# Nanobody mutations against an SDR family oxidoreductase, and how each was predicted to bind

The target is an SDR family NAD(P)-dependent oxidoreductase from Alphaproteobacteria; the sequence may be one domain of it.

Target sequence: MSLFDLTGKVALLTGASKGMGLAMATALADHGATVVISARKQEALDTAAAGINARGKGTAYAVSCNVGDKDQLQALVDKTHALAGPIDIVIGNAGGQSLLRENLKNRR

Starting nanobody, numbered sequentially along the chain: QVQLVESGGGLVQAGGSLRLSCGASGTTSSIVAAGWYRQASGKQRELVASINGLGRTNYADSVKGRFTISRDNAKNTVYLQMNSLKPEDTAVYYCKALVERGSRYDYYWGQGTQVTVSS

All the structures and binding outcomes described here came from a structure prediction model; none was measured in a laboratory.

## 1. R104->V

This mutation in CDR3 of the starting nanobody left predicted binding about where it was. R104 had packed against the target's Q42, while V104 had no steady contact with the target. Elsewhere, the binder's Y107 came to rest on the target's A82. That new contact may have offset the lost one, though the contacts alone can't prove it. The starting nanobody stayed the current lead.

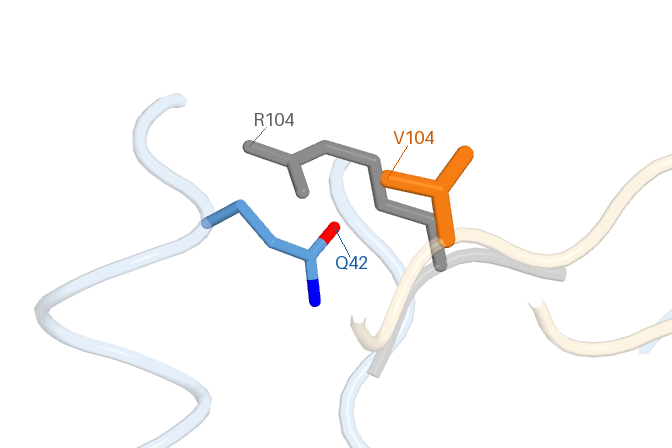
Close-up of R104->V beside target residue Q42, with the old side chain in gray, the new one in orange and the target in blue. In every panel, a dashed line is a polar contact in that particular model; the text goes by what most predictions agree on, which may be fewer bonds.

## 2. S103->T + R104->D + Y107->W

With these three CDR3 mutations made together in the starting nanobody, computed binding went up. S103 had bonded to the target twice, through its backbone to Q42 and through a further hydrogen bond to D46. T103 kept the backbone bond and packed against both residues instead. D104 made only slight contact with Q42, S64 and K79, where R104 had packed on Q42. At 107, loose contact with D78, K79 and A82 became firm packing of W107 on A82. A larger aromatic surface against alanine is a plausible contributor, but the three mutations can't be separated here. This mutant became the current lead.

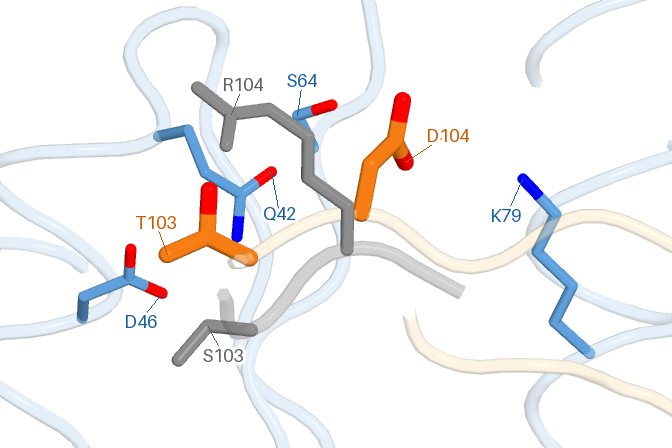
Close-up of S103->T and R104->D, with target residues Q42, D46, S64 and K79.

## 3. A33->D

The modelled interaction got much weaker with this CDR1 mutation. In the current lead, A33 sat against the target's A82. With D33, the model could no longer place the nanobody with confidence, so there are no new contacts to interpret. Aspartate is both larger than alanine and charged, and either property could be a poor match for a spot facing a small, nonpolar residue. The current lead was unchanged.

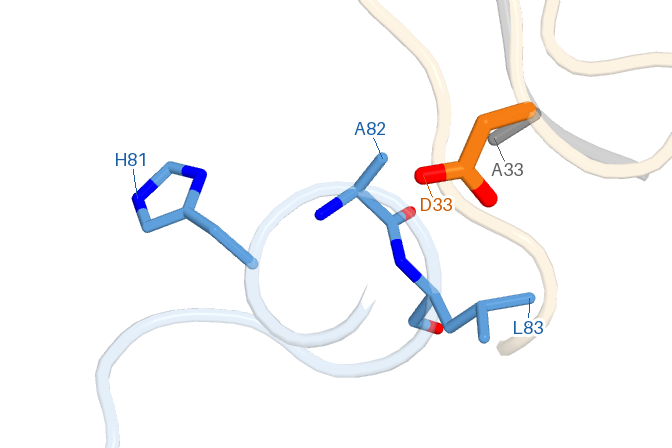
Close-up of A33->D, laid onto the earlier design's pose, with target residues H81, A82 and L83.

## 4. L54->F

Predicted binding dropped sharply with this CDR2 mutation. L54 had packed on the target's T34, Y61 and A84, while its backbone paired with that of L83. The F54 mutant gave no reliable placement, so the fate of those contacts is unknown. Phenylalanine is still hydrophobic, which makes its larger, aromatic side chain the likelier problem. The lead from mutant 2 carried on.

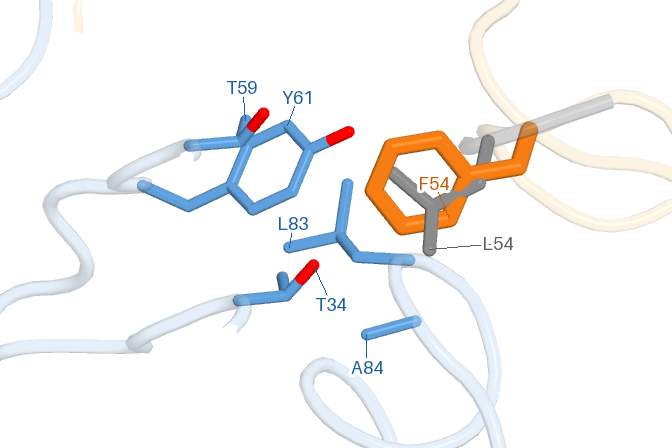
Close-up of L54->F, with target residues T34, T59, Y61, L83 and A84.

## 5. D104->R

Putting arginine back at 104, now alongside T103 and W107, made no real difference to computed binding. D104 had only grazed Q42, S64 and K79, and R104 found no steady contact at all. Some neighbours also let go: G53 lost its backbone hydrogen bond to the target's Y61, and both L98 and Y105 stopped packing on K79. Why those losses cost nothing in the prediction isn't clear from the contacts. The current lead kept D104.

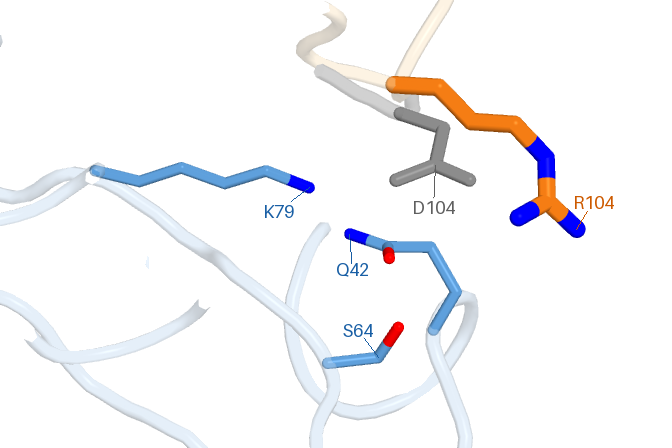
Close-up of D104->R, with target residues Q42, S64 and K79.

## 6. W107->F

The mutant with this CDR3 mutation was predicted to bind better than the current lead. W107 had packed on A82 alone, whereas F107 packed on D78, K79 and A82. L98 also gained contact with A82, while T103 no longer packed on D46 and Y105 no longer packed on K79. The smaller aromatic ring may suit this patch better, since it touched more of the target. F107 was carried forward with T103 and D104 as the new current lead.

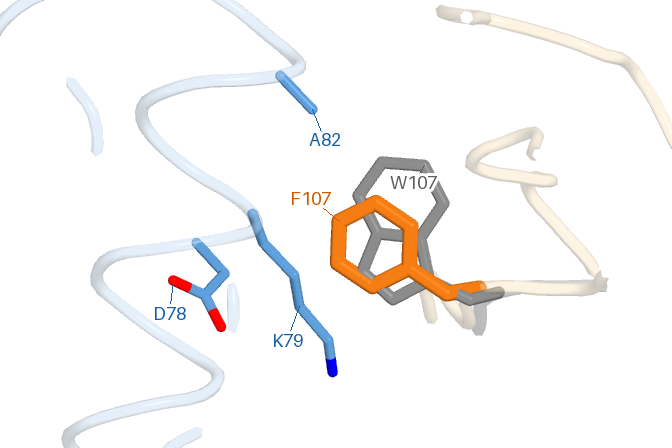
Close-up of W107->F, with target residues D78, K79 and A82.

## 7. V32->I + L54->S + D106->L

This combination made the modelled interaction much weaker. In CDR1, V32 had packed on the target's L83, and I32 only brushed it. In CDR2, S54 lost the packing on T34 and A84 as well as the backbone pairing with L83, leaving slight contact. In CDR3, residue 106 touched K79 lightly before and after. The small, polar serine probably couldn't replace leucine's hydrophobic contact, but the mutations came together and none can be singled out. The current lead stayed.

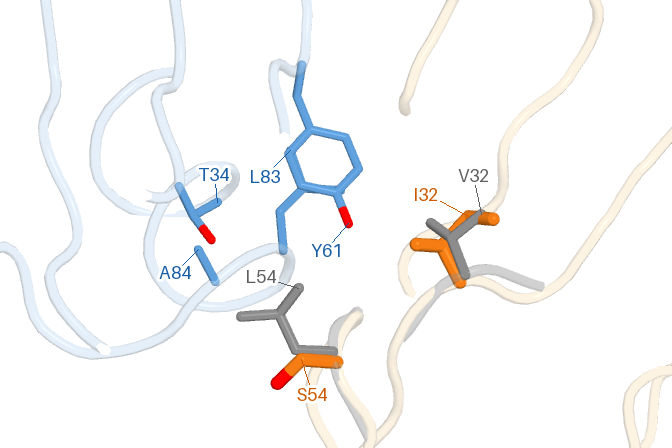
Close-up of L54->S and V32->I, with target residues T34, Y61, L83 and A84.

## 8. L54->Y

Tyrosine at 54 was predicted to bind worse than leucine. Y54 still packed on the target's T34 and A84, and it added a hydrogen bond to T34. The backbone pairing between residue 54 and L83 was gone, however, and Y105 no longer packed on V63. T103 regained packing on D46. A bulky aromatic side chain may have disturbed the backbone pairing, at a cost the new hydrogen bond didn't cover. L54 remained in the current lead.

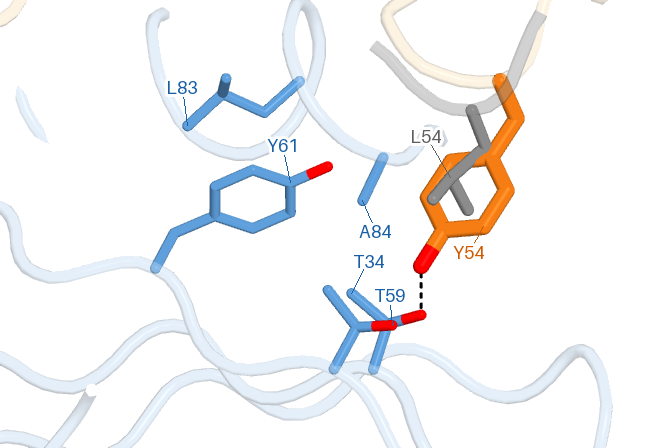
Close-up of L54->Y, with target residues T34, T59, Y61, L83 and A84.

## 9. A33->L

Computed binding went down a long way. A33 had packed on A82, and with L33 the model again gave no trustworthy placement of the nanobody. Leucine carries no charge, so charge can't account for this result. Its extra size compared with alanine is the simpler inference. The current lead was kept.

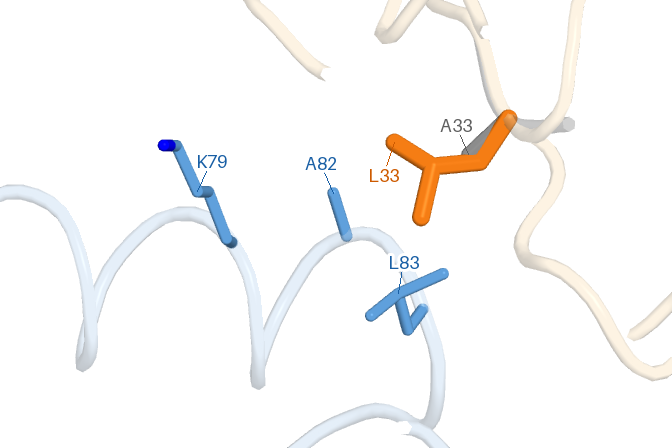
Close-up of A33->L, laid onto the earlier design's pose, with target residues K79, A82 and L83.

## 10. V32->F

This CDR1 mutant was predicted to bind far worse than the current lead. Yet V32 and F32 were both modelled packing on the target's L83, and no other contact change stood out. The contacts therefore don't explain the drop. Phenylalanine is much larger than valine, but whether size was the cause remains open. V32 stayed in place.

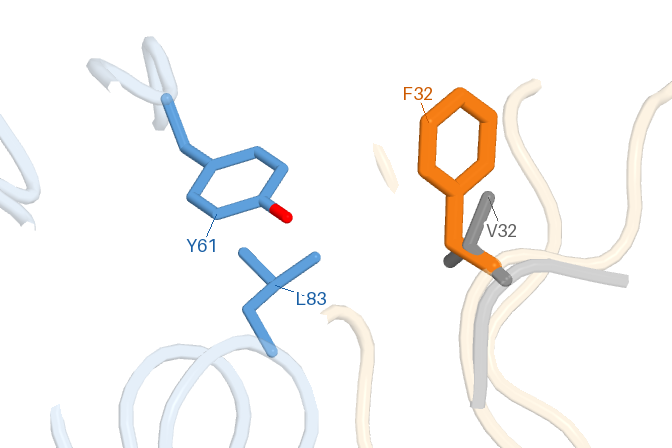
Close-up of V32->F, with target residues Y61 and L83.

## 11. G53->L + L98->I + T103->V

Together, these mutations caused a large fall in predicted binding. In the current lead, G53 paired through its backbone with the target's A82 and L83, L98 packed on K79, A82 and L83, and T103 both packed on Q42 and bonded to it through its backbone. None of the three replacements could be placed confidently. Valine can't form a side-chain hydrogen bond as threonine can, and leucine is far bulkier than glycine, but this mutant doesn't show which change mattered. The lead was unchanged.

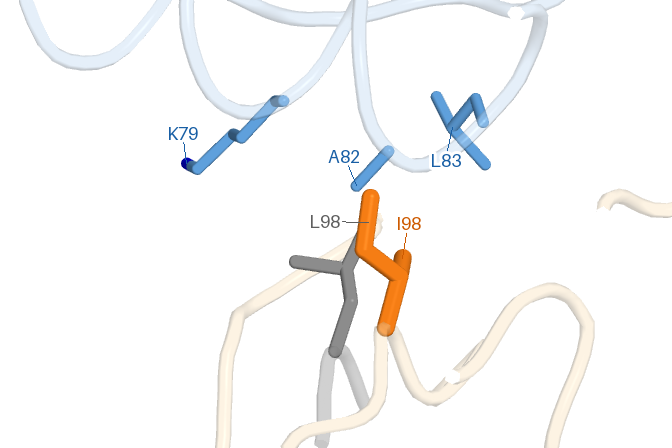
Close-up of L98->I, with target residues K79, A82 and L83.

## 12. T103->Q

Glutamine at 103 was modelled as binding about as well as threonine. Both residues packed on the target's Q42 and made a backbone hydrogen bond to it. Both are also polar and uncharged, which fits the flat result. The current lead kept T103.

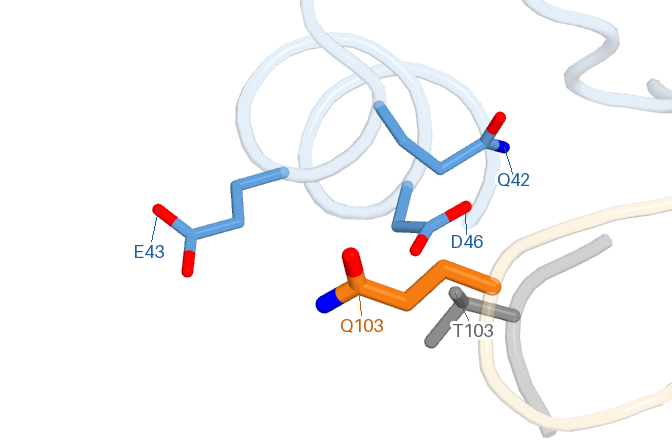
Close-up of T103->Q, with target residues Q42, E43 and D46.

## 13. V32->N + G53->R + Y105->N

The modelled interaction became much weaker with this set. N32 still packed on L83. R53 packed on Y61 and L83 but kept backbone pairing only with A82, and the neighbouring L54 lost both its backbone pairing with L83 and its packing on A84. N105 held its backbone hydrogen bond to K79, but the packing of Y105 on V63 and L83 disappeared. Losing that aromatic surface probably hurt, though its share can't be separated from the rest. The current lead stood.

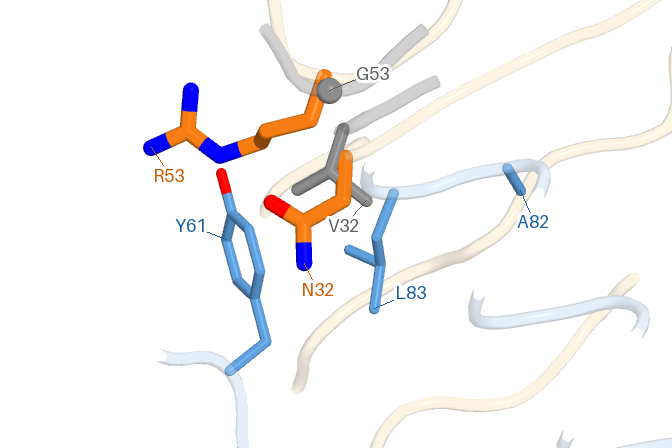
Close-up of G53->R and V32->N, with target residues Y61, A82 and L83.

## 14. L54->Q

Predicted binding held steady. Q54 gave up leucine's packing on T34 and A84, but it kept the backbone pairing with L83 and gained a hydrogen bond to the target's Y61. T103 also packed on D46 again. A polar side chain that can hydrogen-bond may have made up for the lost hydrophobic contact. With no gain, L54 stayed in the lead.

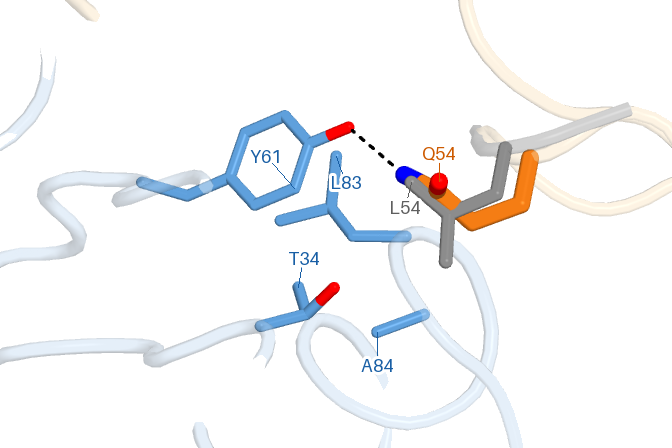
Close-up of L54->Q, with target residues T34, Y61, L83 and A84.

## 15. A33->V

Even this modest enlargement of A33 was predicted to bind far worse. The alanine's packing on A82 could not be compared with anything new, because the V33 mutant had no dependable pose. Valine is uncharged and only somewhat larger than alanine, so the result is consistent with very little spare room here. A33 was retained.

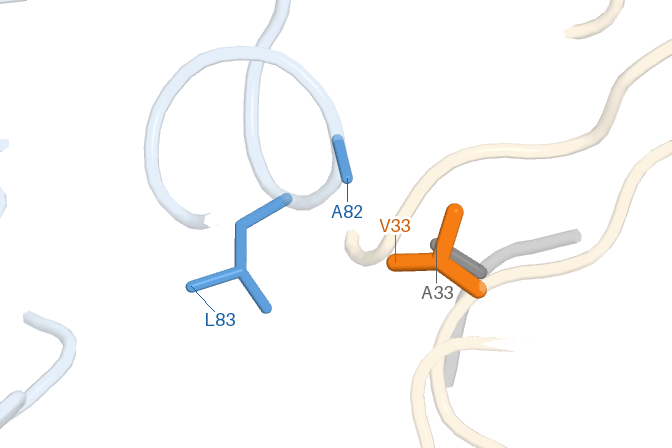
Close-up of A33->V, with target residues A82 and L83.

## 16. D104->R

Tried again, now beside F107, this mutation made computed binding go up. D104 had only grazed Q42, S64 and K79, while R104 packed on Q42. T103 also gained a hydrogen bond to D46 and packed against it. Arginine's longer side chain probably helped it reach Q42, but the same mutation beside W107 made no steady contact, so the benefit seems to depend on its surroundings. This mutant became the current lead.

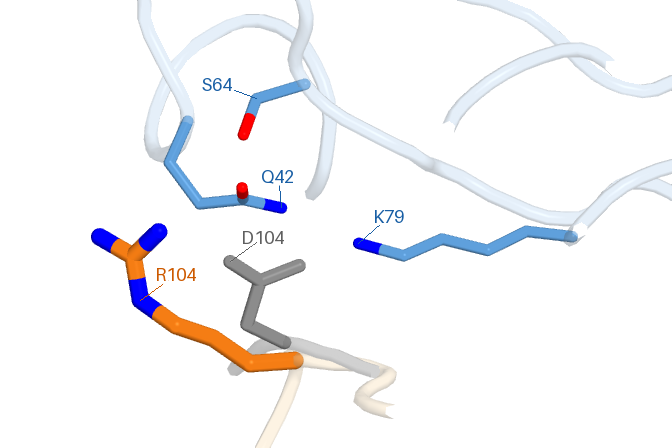
Close-up of D104->R, with target residues Q42, S64 and K79.

## The final design

The last mutant was the best overall, and was predicted to bind far better than the starting nanobody, with moderate confidence in its interface. It differs from the start only by S103->T and Y107->F, since R104 was restored.

Final nanobody: QVQLVESGGGLVQAGGSLRLSCGASGTTSSIVAAGWYRQASGKQRELVASINGLGRTNYADSVKGRFTISRDNAKNTVYLQMNSLKPEDTAVYYCKALVERGTRYDFYWGQGTQVTVSS

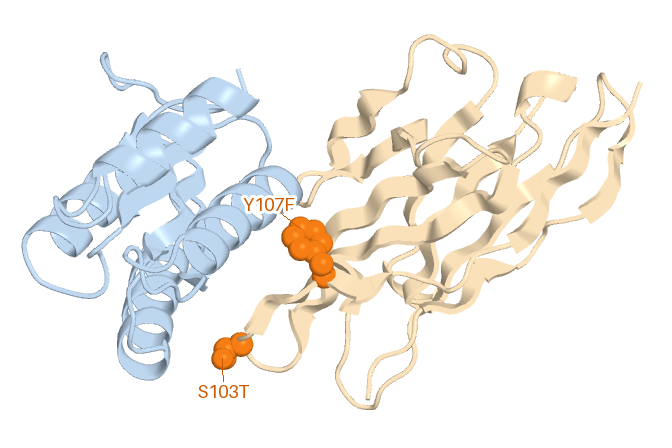
The whole final complex, with the target in pale blue, the nanobody in pale orange and the side chains that differ from the start as orange spheres.

## What this target wants from a binder

The predictions favor a compact, mostly hydrophobic surface against the target's K79 to A84 stretch, with polar contacts at its edge.

At 33, keep alanine: aspartate, leucine and valine were all predicted to be far worse. At 32, keep valine. Phenylalanine did badly alone, and isoleucine and asparagine appeared only in combinations that failed. At 54, leucine or glutamine suits the site, while phenylalanine and tyrosine are best avoided. The backbone pairing with L83 seems worth protecting.

At 107, an aromatic residue is favored, and phenylalanine beat tryptophan directly. At 103, threonine and glutamine looked equivalent, and threonine bonded to D46 in the final model. At 104, arginine is favored beside F107, but not clearly in other settings.

G53, L98, Y105 and D106 were changed only in combinations that failed, so their individual importance is unproven. Their contacts still argue for caution: G53 pairs through its backbone with A82 and L83, L98 and Y105 supply hydrophobic packing, and D106 forms a salt bridge with K79 in the final model.